Designing an antibody against the RNA polymerase alpha C-terminal domain

The target was the C-terminal domain of the RNA polymerase alpha chain from Bacteroidota. The binding site spanned several helices and their connecting loops, offering a mix of exposed backbone, hydrophobic side chains and charges.

Target sequence: MKTEESNSPFGKLGNPARRALANAGITSLLELSKLTEKEFLHFHGVGKSSVPIVKEKMKEKGLGFRE

Starting antibody Fv: VH: EVQLVESGGGLVKPGGSLRLSCAASGFTFSNYRMHWVRQTPEKRLEWVATIFNTPPLTYFPDSVKGRFTISRDNAKNSLYLQMNSLRAEDTAVYYCARLFNQIDEPPIRYIDVWGQGTTVTVSS VL: DIVMTQTPLSLSVTPGQPASISCKSSQRLVDEDGTTYLNWYLQKPGQSPQLLIYYVSNRASGVPDRFSGSGSGTDFTLKISRVEAEDVGVYYCMQDIDLLYTFGGGTKVEIK

The predicted pose of the binder on its target:
Amino acid sequence: MKTEESNSPFGKLGNPARRALANAGITSLLELSKLTEKEFLHFHGVGKSSVPIVKEKMKEKGLGFRE
Amino acid sequence: EVQLVESGGGLVKPGGSLRLSCAASGFTFSNYRMHWVRQTPEKRLEWVATIFNTPPLTYFPDSVKGRFTISRDNAKNSLYLQMNSLRAEDTAVYYCARLFNQIDEPPIRYIDVWGQGTTVTVSS
Amino acid sequence: DIVMTQTPLSLSVTPGQPASISCKSSQRLVDEDGTTYLNWYLQKPGQSPQLLIYYVSNRASGVPDRFSGSGSGTDFTLKISRVEAEDVGVYYCMQDIDLLYTFGGGTKVEIK
């Protein structure tokens, strides 16, 4: 009934980026926030367009990439 | 059958180094995040290193950061732990461990497979 | 770091009787989507740890239904409804909410 987007912590990521996080075992914004933005961009399938999407979701929860 | 087999443990003096190996079989090693977890003589379990599959980013607790490094060779289905500047408190059984993750919905992750362990003793 | 506190340190149980193990975390283990990252492991004598329960209450494949997990927030419980001889060993809770994993101190279960 509900779409998978309503259950995703990462927002509207494209399939390559969503698959990259799943393959890495990253299932939450809290775990994602332990990576730097540079580390996030090193995942195959994660492009520059993914960064503002997850940054916005992290900000909503008081999180951000590790510096 | 999924298997992880550690090796390279032994007796070493404080300040010394050891390199542990973990041979993986029965699964596609390159798809999995891997860990080293140690068990002290007091039977406490302590996480000591993580390596992601792709890219192979690495993470460590403060207790070993700067002294331990973790690496993998996906072509050889092998995981490694280089331990330098060893201290008595590093004495433990060292386990290689696999993080299971489910790609499809719902996403699930947990450590599911542990090796048999290899013993490191750091003693004068 | 998230501190995981298990009680009791040891249990001596008559076969067929229940056992209960408590695990308390210094921080909540729930993420933004309501998933709680609390797992239980059993290490039988002479063996490596094996997964019993993931995400508070889900039994791993092959784990008998006499094992059950419950809890929320920072307080968690593992119950064995009727202890059998094969259940002896050390039980550990573990949190993996982020990249900084920690374990409880362990609870030794033995038969008296």
């Amino acid at each position: 009934m509900k779409t998978e987007e309503s259950n995703s912590p990462f927002g509207k990521l494209g399939n390559p980026a969503r698959r990259a996080l799943a393959n890495a075992g990253i299932t939450s914004l809290l775990e994602l926030s332990k990576l730097t933005e540079k580390e996030f961009l090193h995942f195959h399938g994660v492009g520059k367009s993914s960064v503002p999407i997850v940054k916005e979701k992290m900000k909503e929860k008081g999180l951000g990439f590790r510096e | 059958e999924v298997q992880l087999v550690e090796s390279g443990g032994g007796l070493v003096k404080p300040g010394g180094s050891l390199r542990l190996s973990c041979a993986a079989s029965g699964f596609t090693f390159s798809n999995y995040r891997m860990h080293w977890v140690r068990q002290t003589p007091e039977k406490r379990l302590e996480w000591v290193a993580t390596i992601f599959n792709t890219p192979p980013l690495t993470y460590f607790p403060d207790s070993v950061k700067g002294r331990f490094t973790i690496s993998r060779d996906n072509a050889k289905n092998s995981l490694y732990l280089q331990m330098n500047s060893l201290r008595a408190e590093d004495t433990a059984v060292y386990y290689c461990a696999r993080l299971f993750n489910q790609i499809d919905e719902p996403p699930i992750r947990y450590i599911d497979v542990w090796g048999q362990g290899t013993t490191v003793t750091v003693s004068s | 770091d998230i501190v995981m506190t298990q009680t009791p340190l040891s249990l001596s149980v008559t076969p067929g009787q229940p056992a209960s193990i408590s695990c308390k975390s210094s921080q909540r283990l729930v993420d933004e989507d309501g998933t709680t990252y609390l797992n239980w492991y059993l290490q039988k004598p002479g063996q490596s740890p094996q997964l019993l329960i993931y995400y508070v209450s889900n039994r791993a494949s092959g784990v008998p239904d006499r094992f059950s997990g419950s809890g929320s927030g920072t307080d968690f419980t593992l119950k064995i409804s009727r202890v059998e001889a094969e259940d002896v060993g050390v039980y550990y809770c573990m949190q993996d909410i982020d990249l900084l994993y920690t374990f409880g101190g362990g609870t030794k279960v033995e038969i008296k």

Antibody residues carry a VH or VL label and are numbered sequentially along each chain; all other residues belong to the target. Every structure and binding outcome here came from computation, not experiment.

In the starting model, VH Arg33 and VH Arg109 formed salt bridges with target Glu31 and hydrogen bonds with the stretch from Ala24 to Thr27. The second VH loop lay against target Phe43, while VL reached Ser28, Leu29, Leu30 and Lys34. Each variant was built on, and compared with, the best design so far, called the baseline.

After VH Thr54 to Asn and VH Ile103 to Thr, the predicted affinity for the target was higher. The smaller, more polar VH Thr103 kept the contact with target Ala22 and added Asn23, which may have suited that partly polar surface. VH position 54 only grazed Phe43 either way. Elsewhere, VH Arg109 gained a hydrogen bond to the Gly25 backbone, while VL Glu32 let go of Ser28 and Leu29. Both substitutions entered the baseline, their separate contributions unknown.

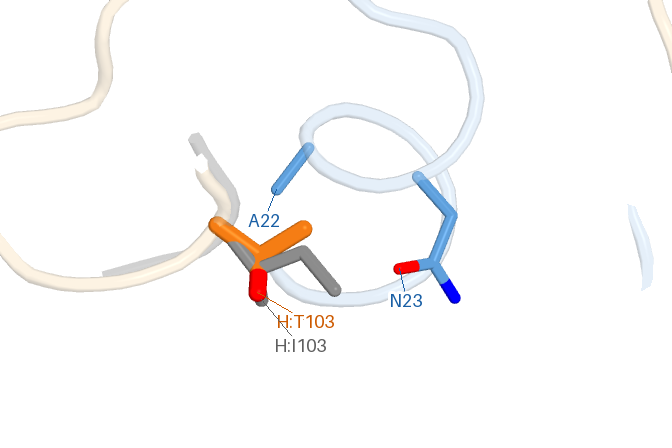
VH Ile103 to Thr beside target Ala22 and Asn23, with the old side chain in gray, the new one in orange and target residues in blue. These views use one predicted model apiece and draw its polar contacts as dashes; the description keeps to bonds found in a majority of the models.

VH Phe52 to Tyr with VL Tyr37 to Leu was predicted to be very unfavorable for binding, and no reliable bound structure emerged. VH Phe52 had rested against target Ala24, Ile26 and Phe43, a hydrophobic patch where an added hydroxyl might fit poorly. VL Tyr37 had hydrogen-bonded to Thr27, which a leucine side chain cannot do. Either change could have been responsible.

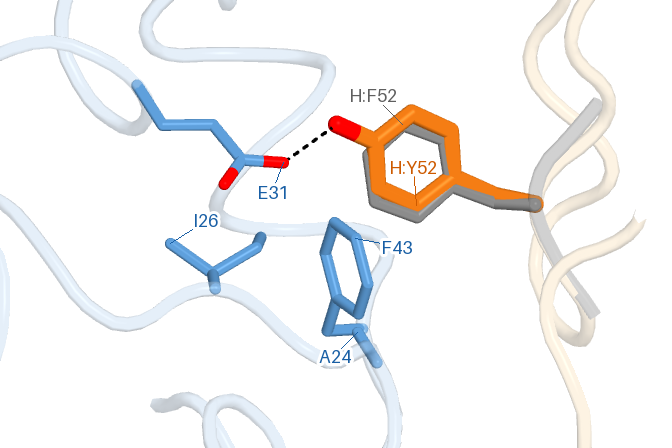
VH Phe52 to Tyr with target Ala24, Ile26, Glu31 and Phe43.

Combining VH Phe52 to Ile, VH Glu105 to Pro and VH Ile108 to Val compromised the modelled affinity. VH Ile52 still met target Ala24 and Phe43 but no longer reached Ile26, while the other two positions had little contact before or after. VH Tyr59 also lost its hydrogen bond to Glu39 and its contact with Leu35, suggesting a looser fit along the second VH loop.

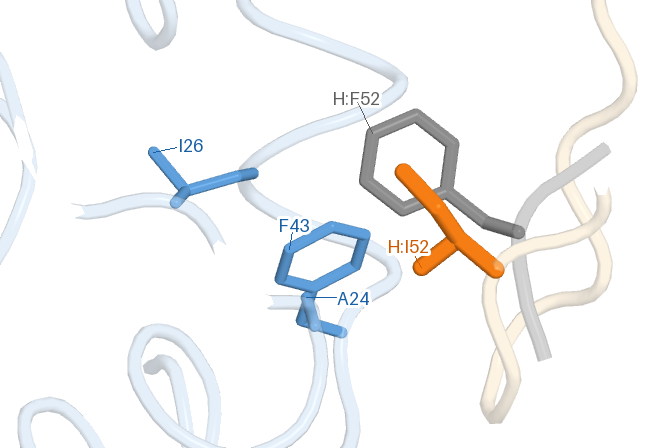
VH Phe52 to Ile with target Ala24, Ile26 and Phe43.

The variant with VL Tyr37 to Leu and VL Ile97 to Phe was expected to bind far less tightly than the baseline. It could not be placed on the target with confidence. The hydroxyl that bonded to target Thr27 was again removed, and a bulky ring arrived where the backbone of VL Ile97 had bonded to Ser28 and Glu31. Two large losses sharing VL Leu37 made it a suspect, although neither isolated it.

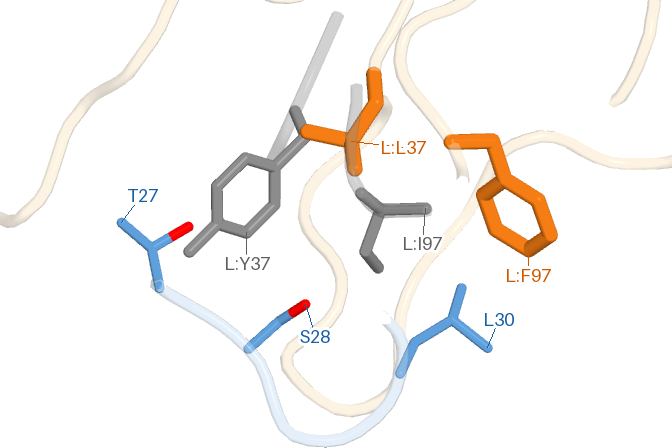
VL Ile97 to Phe and VL Tyr37 to Leu with target Thr27, Ser28 and Leu30.

With VH Pro55 to Ile and VL Asp31 to Ser, the antibody was predicted to bind less strongly. VH Ile55 touched target His42 and Phe43 just as proline had. VL Asp31, however, had packed against Ser28 and hydrogen-bonded to the Leu29 backbone, whereas the shorter serine only brushed Ser28. A carboxylate is a good partner for backbone amides, so its removal plausibly contributed.

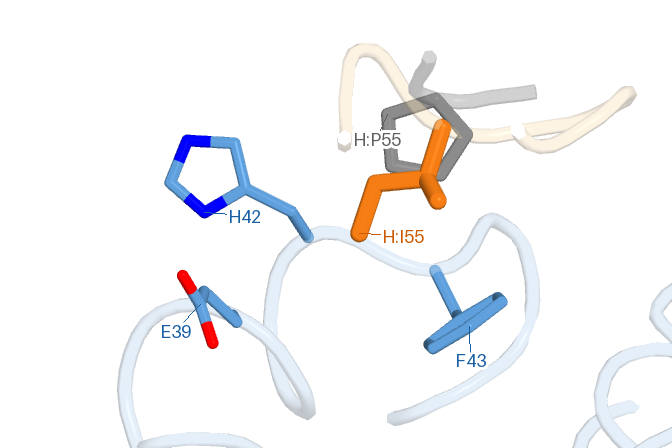
VH Pro55 to Ile with target Glu39, His42 and Phe43.

Under VH Pro107 to Ser, VH Arg109 to Leu and VL Glu32 to His, the computed interface became much weaker, with no dependable binding geometry. VH Arg109 had paired with target Glu31 and hydrogen-bonded to Gly25 and Thr27, and leucine could replace none of these bonds. That seemed the likeliest cause, though VH Pro107 had also rested on Thr27 and VL Glu32 on Pro9.

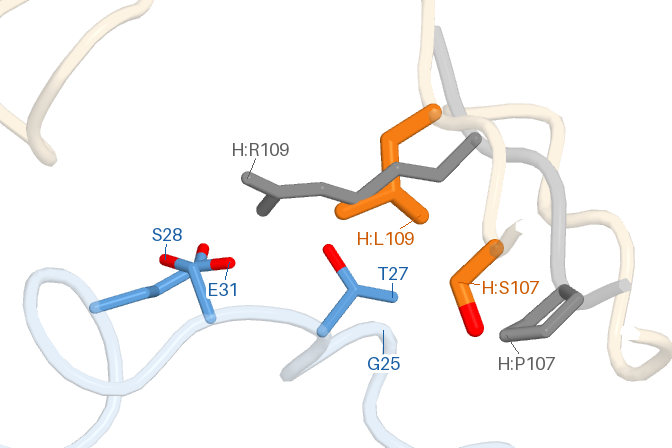
VH Arg109 to Leu and VH Pro107 to Ser with target Gly25, Thr27, Ser28 and Glu31.

After VH Glu105 to Pro and VL Ile97 to Val, the predicted affinity was higher. The direct contacts did not explain it: VH Pro105 had no steady partner, and VL Val97 only skimmed target Leu30 and Glu31, without the earlier backbone hydrogen bonds. Proline may have stiffened its loop. Elsewhere, VL Glu32 regained its contact with Ser28 and its bond to the Leu29 backbone. Both substitutions were carried forward.

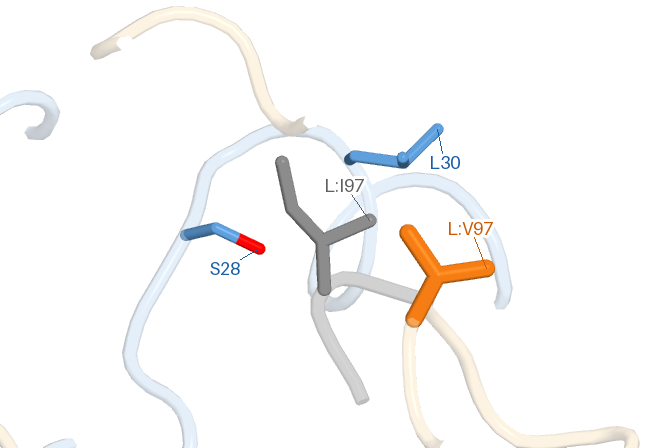
VL Ile97 to Val with target Ser28 and Leu30.

VH Asp104 to Ser with VH Ile108 to Val was roughly neutral for predicted binding. VH position 104 had no lasting target contact in either form, and valine gave up only a glancing touch on Thr27. Little at the interface seemed to depend on these changes, and the baseline stayed as it was.

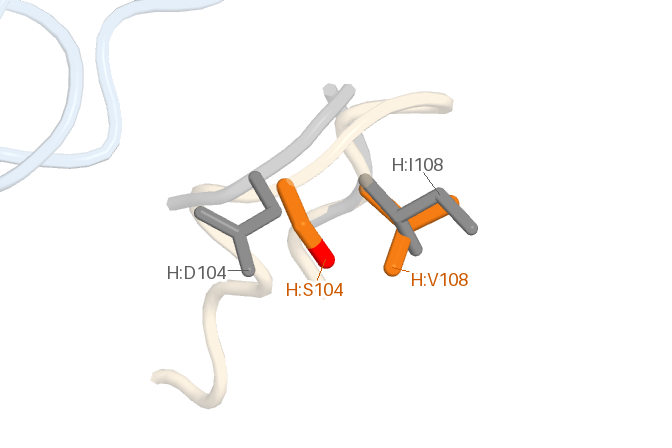
VH Ile108 to Val and VH Asp104 to Ser, with no target residue near enough to be drawn.

Together, VH Arg33 to Ala, VH Asn101 to Gly and VL Asp98 to Gly severely compromised the predicted affinity, leaving no credible model of the complex. VH Arg33 had bonded to the backbone of target Ala24 and Gly25 and paired with Glu31. VH Asn101 had bonded to the Ala22 backbone, and VL Asp98 had formed a salt bridge with Lys34. Polar anchors vanished from both chains at once, so the blame could not be divided.

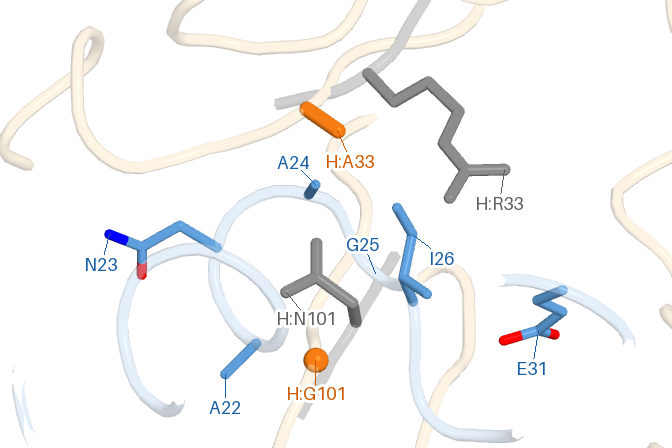
VH Arg33 to Ala and VH Asn101 to Gly with target Ala22 through Ile26 and Glu31.

The variant with VH Arg33 to His, VL Glu32 to Trp and VL Tyr37 to Thr was expected to bind far less tightly than the baseline. Its position on the target was unresolved. Histidine, shorter than arginine and mostly neutral, was probably a poor partner for target Glu31. Tryptophan removed the carboxylate from a residue that had bonded to the Leu29 and Leu30 backbone, and threonine probably lacked tyrosine's reach to Thr27.

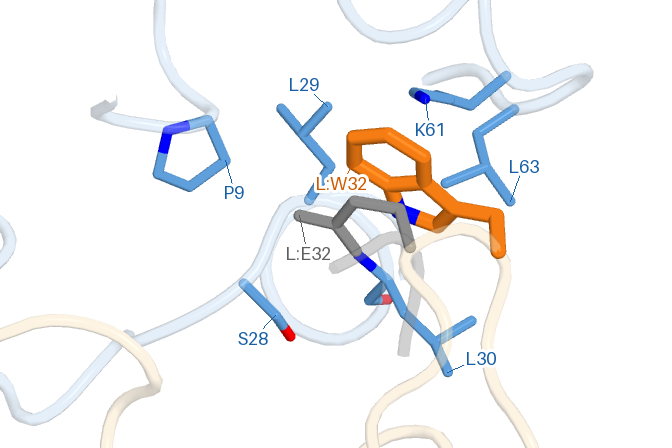
VL Glu32 to Trp, laid onto the earlier design's pose, with target Pro9, Ser28, Leu29, Leu30, Lys61 and Leu63.

With VH Phe52 to Ile, VH Asn54 to Asp and VH Asn101 to Ala, the antibody was predicted to bind more strongly. VH Ile52 kept target Ala24 and traded Ile26 for Phe43. VH Asp54 lightly touched His42 and His44 as well as Phe43, and VH Ala101 stayed against Gly25 while giving up the bond to Ala22. VH Tyr59 lost Glu39, but VH Asn31 now packed against Asn23, and VH Arg33 gained a backbone-to-backbone hydrogen bond with that same residue.

Smaller side chains may have let the first VH loop settle closer. Since VH Ile52 had also appeared in a losing variant, it could not take the credit alone. All three substitutions joined the baseline.

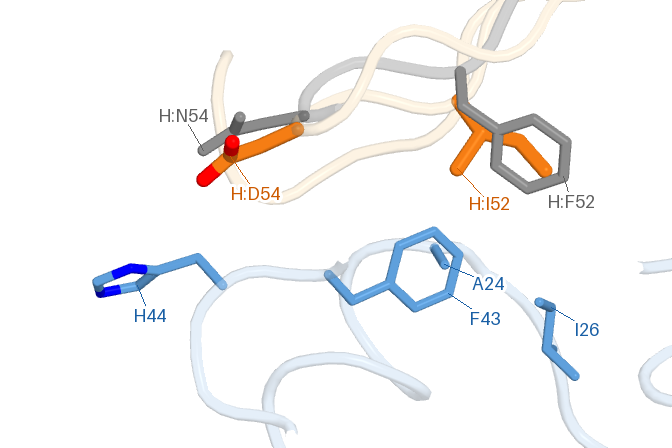
VH Phe52 to Ile and VH Asn54 to Asp with target Ala24, Ile26, Phe43 and His44.

Under VH Tyr32 to Asn, VH Arg33 to Asn and VL Leu99 to Gly, the modelled interface became much weaker, and no trustworthy complex was found. VH Tyr32 had hardly touched the target, but VH Arg33 had held Asn23, Ala24, Gly25 and Glu31, and asparagine offered neither its length nor its charge. Glycine also removed the VL side chain that had lain against Glu31 and Lys34.

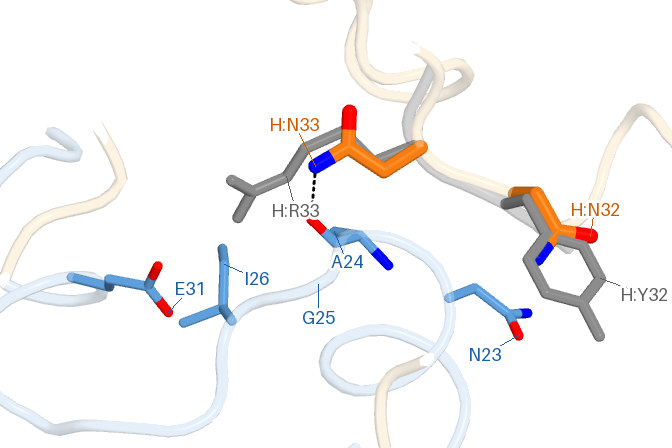
VH Arg33 to Asn and VH Tyr32 to Asn with target Asn23 through Ile26 and Glu31.

After VL Glu32 to Tyr and VL Leu99 to His, the predicted affinity was lower. VL Tyr32 packed against target Leu30, Lys61 and Leu63 but lacked glutamate's hydrogen bonds to the Leu29 and Leu30 backbone. VL His99 kept Lys34 and lost Glu31, and VH Arg33 lost its bond to Gly25. The new aromatic packing apparently did not make up for these losses.

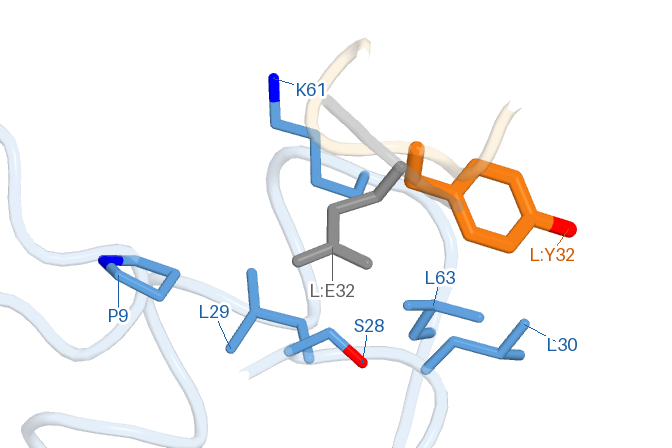
VL Glu32 to Tyr with target Pro9, Ser28, Leu29, Leu30, Lys61 and Leu63.

VH Tyr32 to Gly with VH Asp104 to Asn was very unfavorable for predicted binding. Their own contacts offered no explanation, since VH position 32 still grazed target Asn23 and VH position 104 still had no steady partner. Neighboring VH Arg33, however, lost its backbone bond to Asn23. Because serine had been tolerated at VH position 104 earlier, one reasonable inference was that the tyrosine supported the shape of its loop.

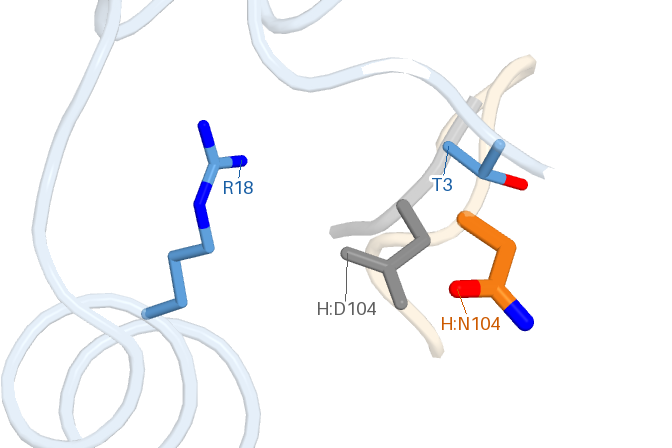
VH Asp104 to Asn with target Thr3 and Arg18.

Combining VH Tyr32 to Asn, VH Asp54 to Asn and VH Ala101 to Tyr sharply compromised the computed affinity. VH Tyr101 added contact with target Ala22, while VH Asn54 stayed peripheral and VH Asn32 had no steady contact. The first VH loop lost its recent gains at Asn23 and Gly25, including the backbone bond from VH Arg33. Removing one tyrosine or inserting the other could have displaced that loop.

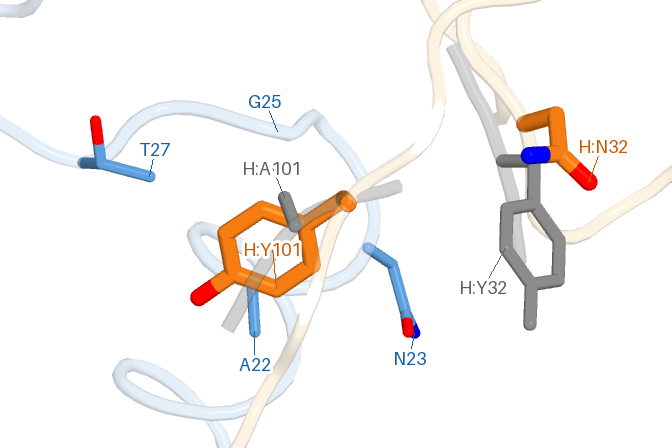
VH Ala101 to Tyr and VH Tyr32 to Asn with target Ala22, Asn23, Gly25 and Thr27.

The variant with VH Tyr59 to Lys and VH Leu99 to Ile was expected to bind far less tightly than the baseline. Where tyrosine had brushed target Leu35, lysine put a positive charge near Arg66, probably causing repulsion. VH Ile99, branched closer to the backbone than leucine, lost the packing against Gly25. VH Arg33 also lost its bond to Ala24, and VH Leu57 came away from Phe43.

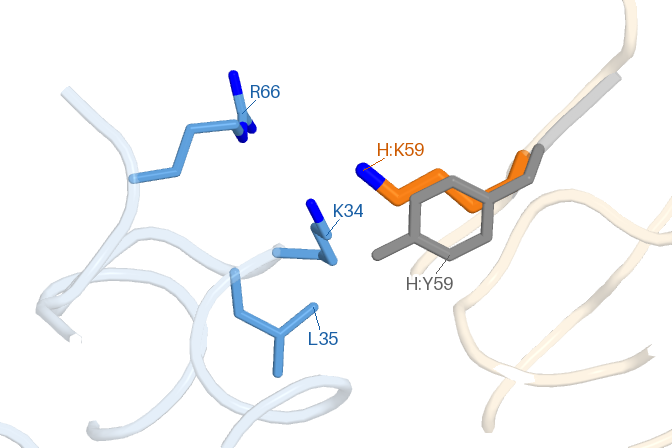
VH Tyr59 to Lys with target Lys34, Leu35 and Arg66.

With VH Asp54 to Glu, VL Glu32 to Arg and VL Asp33 to Asn, the antibody was predicted to bind much less strongly. VH Glu54 remained at the fringe. VL Arg32 bonded to the backbone of target Lys61 instead of Leu29 and Leu30, and VL Asn33 lost the salt bridge to Lys61. Removing two acids and adding a base beside a lysine likely spoiled the charge match, though VH Arg33 also lost its bond to Ala24.

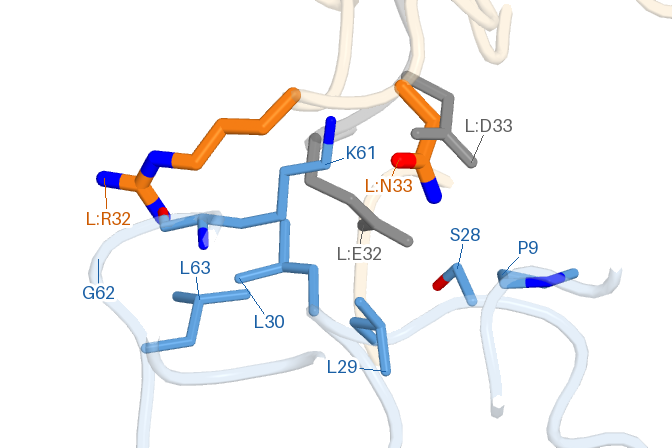
VL Glu32 to Arg and VL Asp33 to Asn with target Pro9, Ser28 through Leu30 and Lys61 through Leu63.

The best design overall carried VH Phe52 to Ile, VH Thr54 to Asp, VH Asn101 to Ala, VH Ile103 to Thr, VH Glu105 to Pro and VL Ile97 to Val. Its predicted binding was far better than that of the starting antibody, and its interface was modelled with moderate confidence.

Final design: VH: EVQLVESGGGLVKPGGSLRLSCAASGFTFSNYRMHWVRQTPEKRLEWVATIINDPPLTYFPDSVKGRFTISRDNAKNSLYLQMNSLRAEDTAVYYCARLFAQTDPPPIRYIDVWGQGTTVTVSS VL: DIVMTQTPLSLSVTPGQPASISCKSSQRLVDEDGTTYLNWYLQKPGQSPQLLIYYVSNRASGVPDRFSGSGSGTDFTLKISRVEAEDVGVYYCMQDVDLLYTFGGGTKVEIK

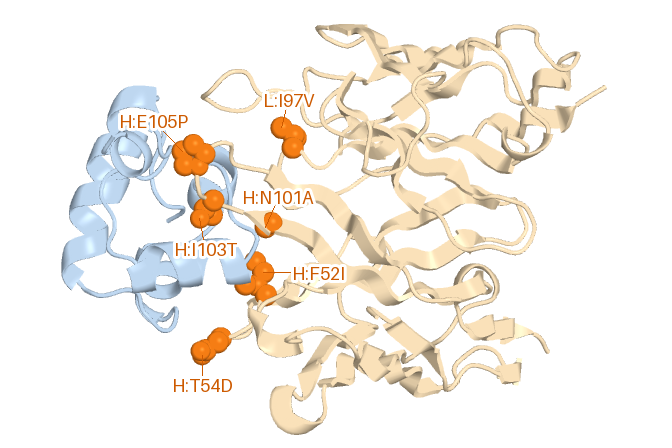
The final complex, with the target in pale blue, the antibody in pale orange and side chains that differ from the start as orange spheres.

The predictions favored a binder that gripped the target from Asn23 to Thr27 and met Glu31 with long, positive side chains, here VH Arg33 and VH Arg109. Around them, they favored compact residues at VH positions 101 and 103, VH Leu99 against Gly25, and hydrophobic VH Ile52, VH Pro55 and VH Leu57 around Phe43. In VL they favored acids, with VL Asp31 and VL Glu32 beside Ser28 to Leu30, VL Asp33 facing Lys61 and VL Asp98 facing Lys34, supported by packing from VL Leu99.

The predictions argued against shortening those arginines, replacing the VL acids or placing a positive charge near target Arg66. They also favored keeping VH Tyr32 and VL Tyr37, although neither was a main contact in the final model. Because substitutions always came in groups, these preferences remained inferences, but every predicted gain came from adjusting the surrounding residues while leaving the charged anchors in place.